# Nanobody variants against a Streptomyces helix-turn-helix regulator

The target was a helix-turn-helix transcriptional regulator from Streptomyces.

Target sequence: MEPRRNHDPASVRRKRIEAGLKQKELAFRVGISTPHMSSIEHGRVSPSPPVLLRLAAALGCEVPDLMPPHEAVSA

Starting nanobody, numbered sequentially along the chain: EVKLVESGGGLVQPGGSLRLSCAASGRTFNIKSRGWYRQTPGKQRDLVAGISAGGKLVYGDSVKGRFTISRDNTKNTVYLQMNSLKPEDTAVYYCAAFAYYPRTGKSKDYWGQGTQVTVSS

Predicted structure:
């Protein structure tokens, strides 16, 4: 059984590019490794809830903006 | 409510070395990463080196192998050892700290005042 993803990798990448940040820069700001950030953006791992919250804050968006359209976290 | 104070910049000849220091004070508990950026006129700040709270390191490609970031948690200070300096390293160097506050769900970027590093013969 594949683990459930709590994020949309393409949305994370899009928001990062819109914010003008390279992967290593975003990773550094939220306190994760660059390989970890790459794995999140390629969909190889799911960010933990605390990491997802930090990503949204660093990108200036809301958590649902980084989630799959059909799997939004309830408010 | 975090204050960053940089020191150690100056004028140095090509091939020389400098060590930058950045002392943090205030509410440092929520800092997730600290590091150094540099900026030349007309350009965006570029990440030079960083260290996460968990000890993970990052370096910009142009400084890898020449610069070393380190920290002293007892003094709340991060250091940037810059060796084999080149004219293209000339920039204003900024100390940075990036915090996340779970209670409010917000991030906060803290920056030092900047210190000039000039590499010139």
């Amino acid at each position: 059984m594949e683990p459930r993803r709590n994020h949309d990798p393409a949305s994370v990448r899009r928001k990062r590019i819109e914010a003008g940040l390279k992967q290593k820069e975003l990773a550094f700001r939220v306190g994760i490794s660059t390989p970890h950030m790459s794995s999140i953006e390629h969909g190889r791992v799911s960010p933990s809830p605390p990491v997802l919250l930090r990503l949204a804050a660093a990108l200036g968006c809301e958590v649902p903006d980084l989630m799959p359209p059909h799997e939004a976290v309830s408010a | 409510e975090v204050k960053l104070v940089e020191s150690g910049g100056g004028l140095v000849q090509p091939g020389g070395s400098l060590r930058l220091s950045c002392a943090a004070s205030g509410r440092t508990f929520n800092i997730k990463s600290r590091g150094w950026y540099r900026q030349t006129p007309g350009k965006q700040r570029d990440l030079v080196a960083g260290i996460s709270a968990g000890g993970k390191l990052v370096y910009g490609d142009s400084v890898k192998g020449r610069f070393t970031i380190s920290r002293d948690n007892t003094k709340n200070t991060v250091y940037l050892q810059m060796n084999s300096l080149k004219p293209e390293d000339t920039a204003v160097y900024y100390c940075a700290a990036f915090a996340y506050y779970p209670r409010t769900g917000k991030s906060k970027d803290y920056w030092g005042q900047g210190t000039q590093v000039t590499v010139s013969s």

Every structure here was computed, and every verdict on binding came from a prediction of the interface rather than a measurement.

## CDR1

Owing to R34I, the first candidate's mutation, the complex was predicted to strengthen. This CDR1 position only grazed target F28, whether it held arginine or isoleucine, so the contacts did not explain the gain. Removing a positive charge may have suited a target surface that carried K24, R29 and R54, but that was only an inference. R34I became the running best.

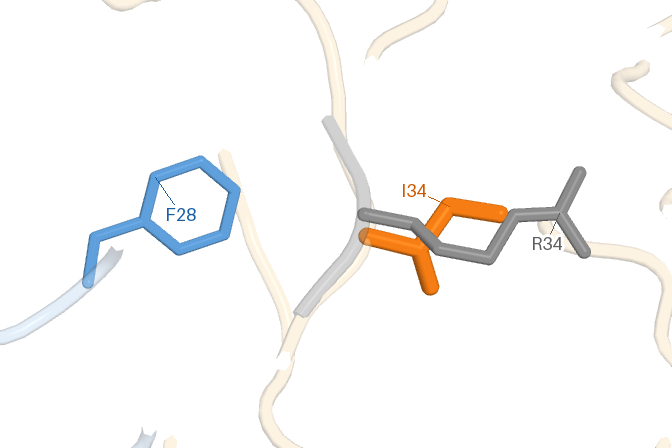
The R34I mutation beside target F28, with the old side chain in gray, the new one in orange and the target in blue. The close-ups each come from a single predicted structure, whose polar contacts are dashed; the description keeps to bonds found in a majority of the models.

The predicted outcome of K32V for engagement of the target was an improvement. The CDR1 lysine had rested against target R54, putting two positive charges close together. Valine kept the contact with R54 and also reached target V30. It probably helped both by relieving the repulsion and by offering a nonpolar surface to a nonpolar neighbor. K32V joined R34I in the running best.

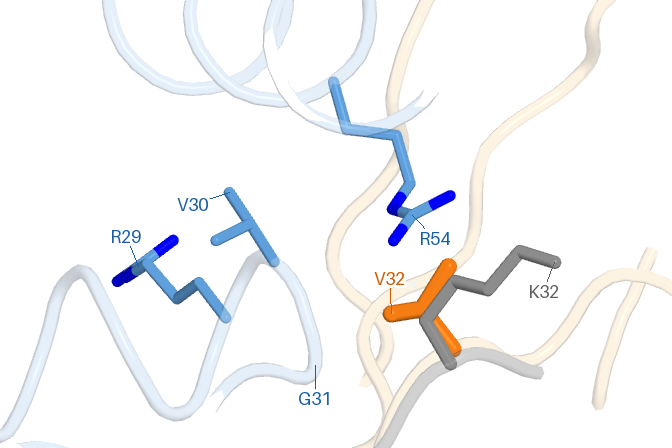
The K32V mutation with target R29, V30, G31 and R54.

Within the binder, the V32A change decreased its predicted affinity for the target. Where valine had touched target V30 and R54, alanine made no lasting contact. Other binder residues shifted too, with Y37 moving from target F28 to E25 and S52 from target G31 to F28. Since alanine is just as uncharged as valine, the position seemed to need some nonpolar bulk as well. Valine stayed.

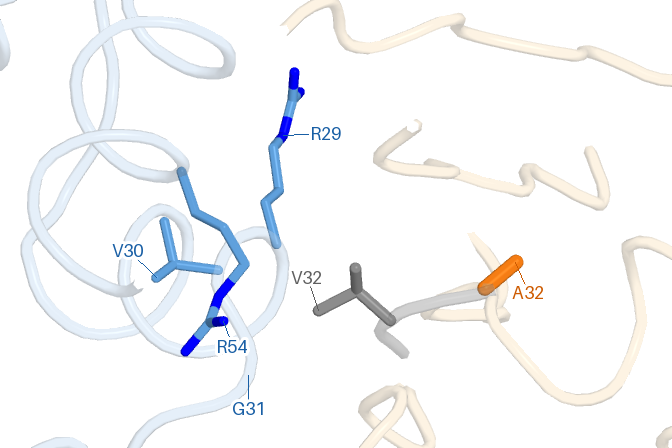
The V32A mutation with target R29, V30, G31 and R54.

## CDR2 and the start of CDR3

Against the target, the S52T variant was predicted to perform on par with the running best. Serine and threonine both lay against target G31 at this CDR2 position, so the extra methyl group appeared to be tolerated without adding much. Elsewhere, binder K56 settled onto target S33, while binder V32 left target R54 and binder S107 lost its hydrogen bond to the backbone of target A57. The mutation was not kept.

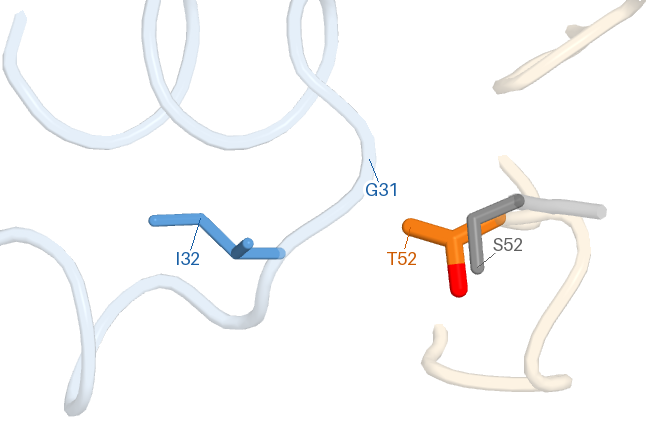
The S52T mutation beside target G31 and I32.

The modelled grip of the F98Q variant on the target loosened sharply. In CDR3, F98 had nestled against target F28 and R29, a good setting for an aromatic ring, which can pair with another ring or lie along an arginine. With glutamine, the binder could not be placed reliably on the target, leaving no new contacts to inspect. The likely reading was that a polar amide could not replace that broad nonpolar surface. F98 was retained.

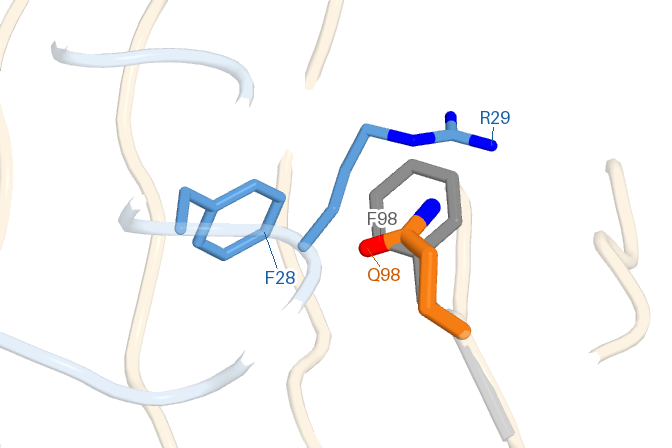
The F98Q mutation with target F28 and R29.

With K56N, the complex was predicted to hold about as well as before. The CDR2 lysine had only brushed target G31 and S33, whereas asparagine sat more closely against target S33. A small polar side chain is a reasonable neighbor for serine, but the closer contact brought no clear benefit, and the running best kept K56.

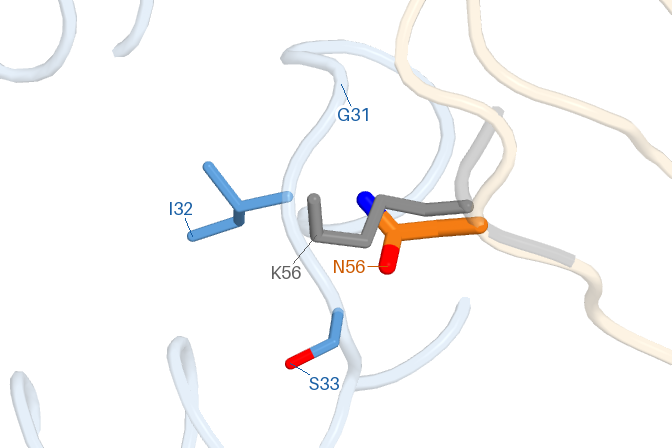
The K56N mutation near target G31, I32 and S33.

## CDR3 and the target helix around R54 and A57

The computed outcome of Y100R for engagement of the target was a large loss. The CDR3 tyrosine had covered L53, R54 and A57 on a target helix. Arginine instead touched target P50 and R54, giving up the nonpolar L53 and A57 and bringing its positive charge close to that of R54. Lost packing and repulsion probably both contributed. A new salt bridge between binder D61 and target K22 did not make up the difference, and Y100 stayed.

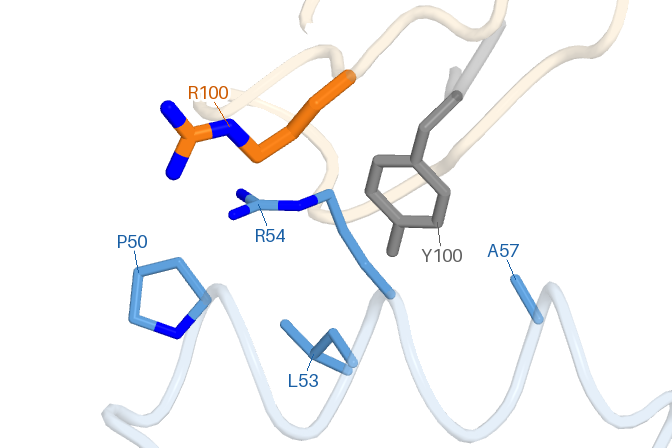
The Y100R mutation with target P50, L53, R54 and A57.

Within the binder, the S107R change lowered its expected affinity for the target. Serine at this CDR3 position had touched target A57 and hydrogen-bonded to its backbone. Arginine preserved both interactions and extended to target A58, but it also came close to the positive charge of target R29. That repulsion plausibly outweighed the added contact, although binder V32 and L47 also slipped off target R54 and K24, respectively. The candidate was set aside.

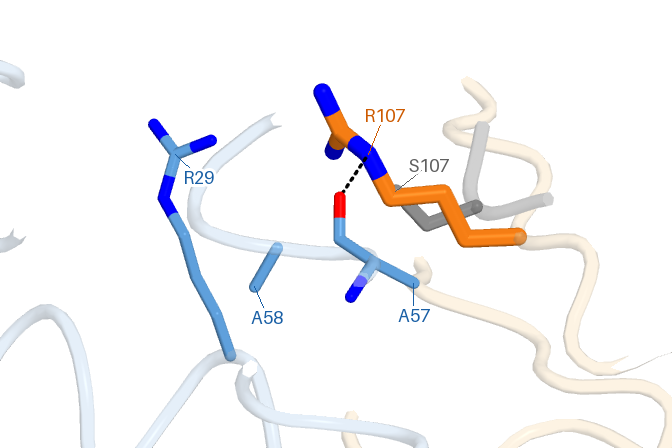
The S107R mutation with target R29, A57 and A58.

Against the target, the Y100Q variant performed worse than the running best in the prediction. Glutamine lay against target R54 and formed hydrogen bonds to it and to the backbone of target P50, but it lacked the tyrosine's contacts with target L53 and A57. Binder V32 also lost touch with target V30. The setback was smaller than with arginine, consistent with the absence of charge repulsion. Even so, new hydrogen bonds apparently could not replace a ring lying across the helix, and the mutation was dropped.

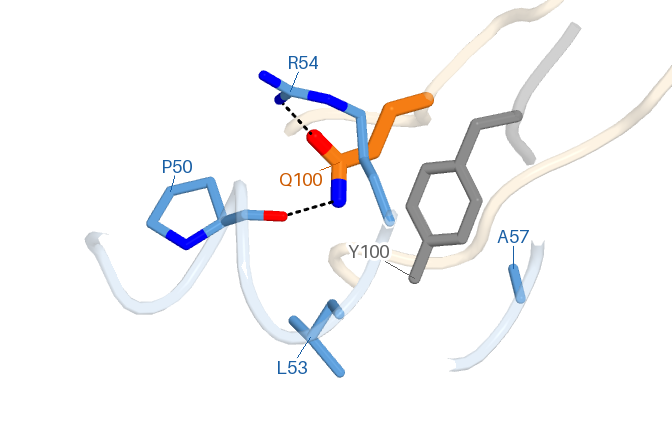
The Y100Q mutation with target P50, L53, R54 and A57.

The predicted grip of the S107L variant on the target tightened. Leucine gave up the serine's hydrogen bond to the backbone of target A57, yet stayed against that residue and spread onto target R29 and A58. In the framework, binder Y37 gained a hydrogen bond to target E25 as binder L47 moved off it. The salt bridge from binder D109 to target R29 was also lost.

Leucine and arginine had both reached target A58, so reach alone did not account for the gain. More likely, the target's two alanines and the hydrocarbon stem of its R29 favored a larger side chain that brought no positive charge. S107L was carried forward with R34I and K32V.

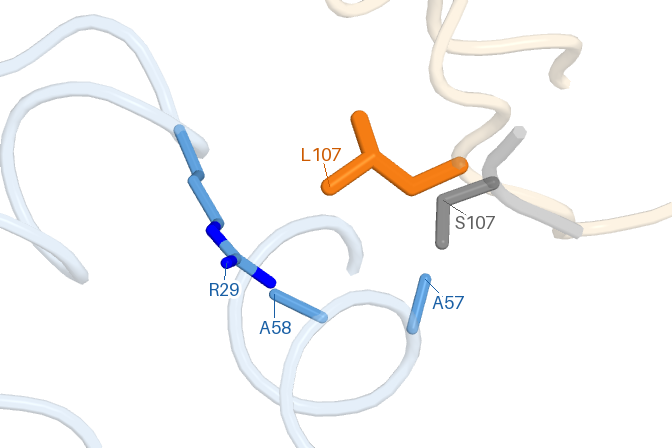
The S107L mutation with target R29, A57 and A58.

## CDR1 and CDR3 around target F28 and A57

Owing to G35M, the modelled complex weakened greatly. This CDR1 glycine had made only glancing contact with target F28, and with methionine no dependable bound arrangement emerged. A side chain here may have crowded the space used by target F28, or disturbed a backbone shape that needed glycine, but there were no contacts to confirm either idea. G35 stayed.

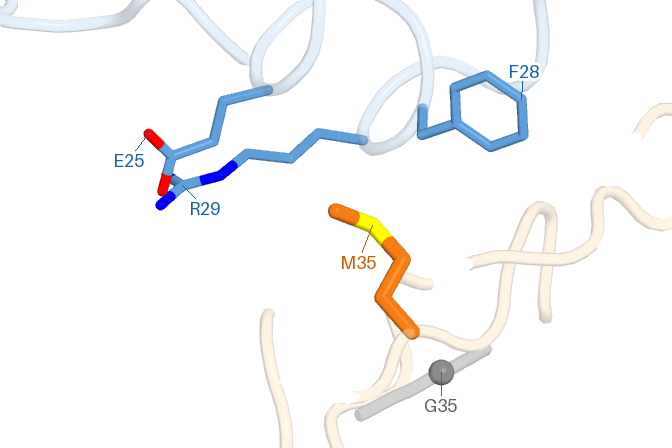
The G35M mutation with target E25, F28 and R29.

For predicted engagement of the target, the outcome of Y100F was essentially no change. Phenylalanine covered target L53, R54 and A57 just as tyrosine had. Because the two differ only by a hydroxyl group, this comparison suggested that the ring did the useful work at this CDR3 position. The running best kept tyrosine.

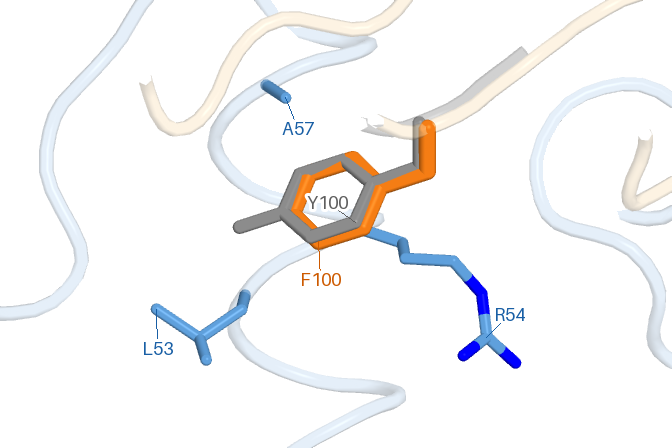
The Y100F mutation with target L53, R54 and A57.

Within the binder, the F98M change decreased its computed affinity for the target. Methionine touched the same target residues as phenylalanine, F28 and R29, while binder Y37 lost its hydrogen bond and contact with target E25 and binder L47 moved back against that glutamate. The loss was milder than with glutamine. Nonpolar character therefore seemed to meet part of the need at position 98, with a flat, rigid ring fitting better than a flexible chain. F98 remained.

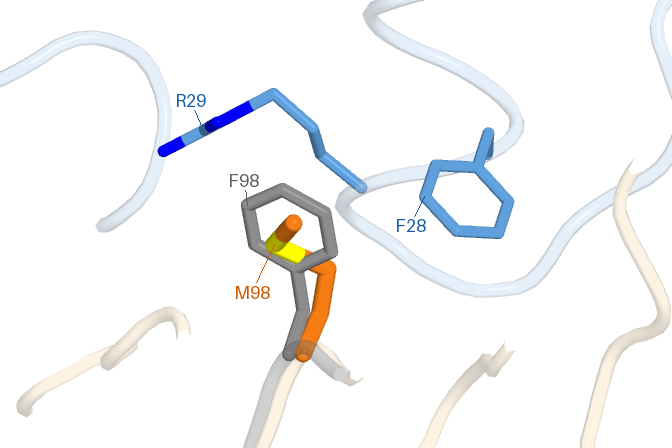
The F98M mutation with target F28 and R29.

Against the target, the Y100K variant was predicted to perform far worse than the running best. Lysine lost the tyrosine's packing against target L53, R54 and A57 and placed a positive charge near R54. Binder V32 and L107 also came away from target R54 and R29, respectively. Both positive replacements at position 100 thus cost more than neutral glutamine, which supported the idea of a charge penalty on top of losing the ring. The mutation was discarded.

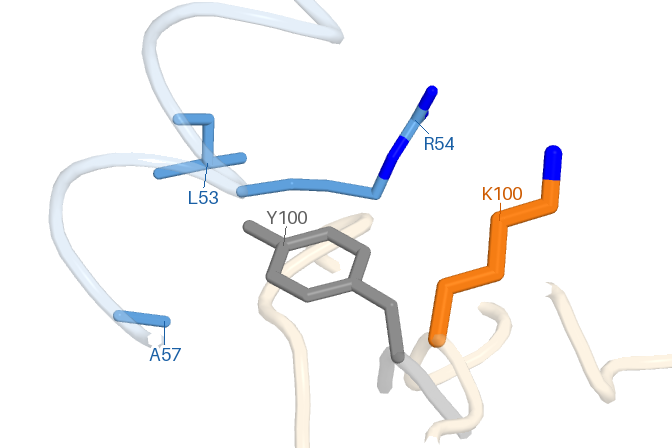
The Y100K mutation with target L53, R54 and A57.

The grip of the G35A variant on the target loosened severely in the prediction. As with methionine, the glycine's faint contact with target F28 gave way to a complex that could not be modelled with confidence. Alanine adds only a methyl group, so the position appeared to need glycine itself, whether for space or for backbone freedom. A residue with almost no contact could evidently still matter a great deal, and G35 was kept.

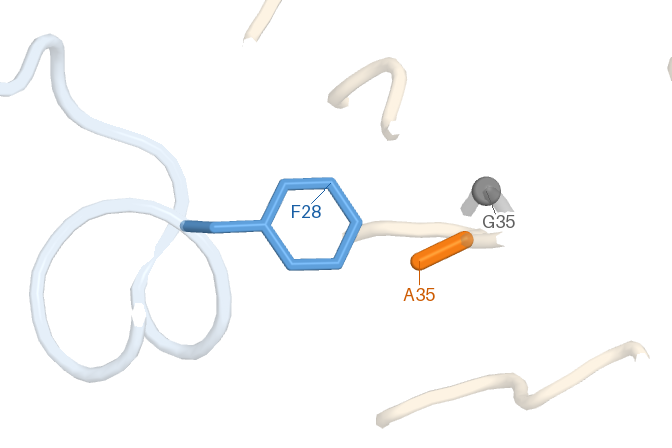
The G35A mutation beside target F28.

With K106R, the predicted complex stayed about as strong as before. Lysine and arginine each just skimmed target A57 from this CDR3 position. The swap preserved the charge and added no real contact, which probably explained the small effect. It was not carried forward.

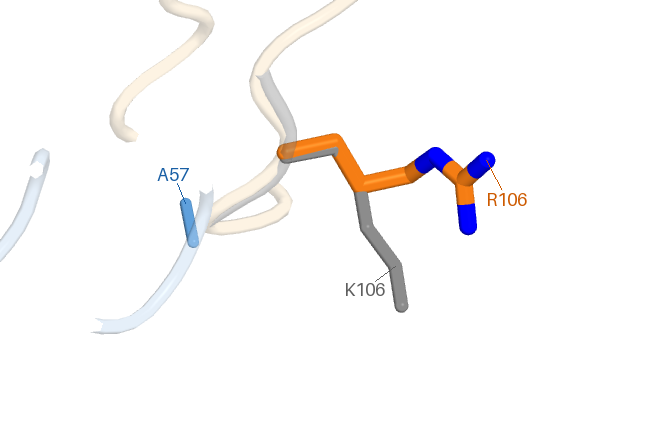
The K106R mutation beside target A57.

## The whole interface

The best design overall carried R34I, K32V and S107L, and its predicted binding was far better than that of the starting nanobody.

Final sequence: EVKLVESGGGLVQPGGSLRLSCAASGRTFNIVSIGWYRQTPGKQRDLVAGISAGGKLVYGDSVKGRFTISRDNTKNTVYLQMNSLKPEDTAVYYCAAFAYYPRTGKLKDYWGQGTQVTVSS

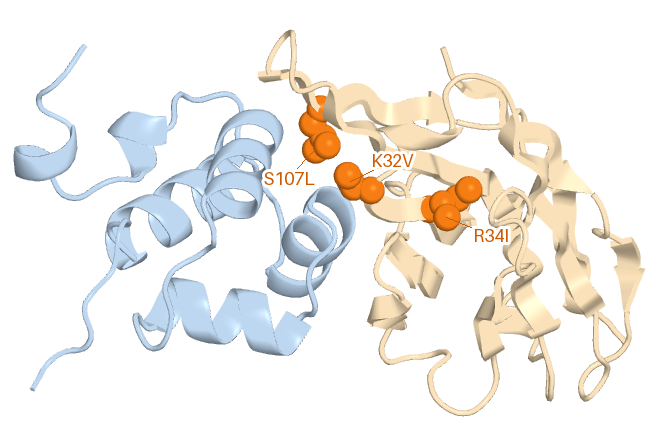
The final complex, with the target in pale blue, the binder in pale orange and the side chains changed by R34I, K32V and S107L as orange spheres.

The final interface was modelled with confidence, and much of it centered on target F28, which was surrounded by binder S33, Y37, L47, V58 and F98. Binder S33 hydrogen-bonded to the backbone of F28, and binder Y37 to target E25. Target K24 was held by a backbone hydrogen bond from binder Y59 and a salt bridge from binder D61. Of these binder residues only F98 was varied, so the importance of the others rested on the modelled structure alone.

Overall, the predictions favored uncharged, nonpolar side chains against this target, even beside its arginines. In the binder, that meant phenylalanine at 98 against target F28 and R29, and tyrosine or phenylalanine at 100 across target L53, R54 and A57. It also meant valine at 32 against target V30 and R54, leucine at 107 against target R29, A57 and A58, and, for less clear reasons, isoleucine over arginine at 34. The mutations tried at binder positions 52, 56 and 106 made little difference. The predictions argued against a positive charge facing target R29 or R54, against shrinking binder position 32 to alanine, against giving up the ring at 98 or 100, and against adding even a small side chain at 35.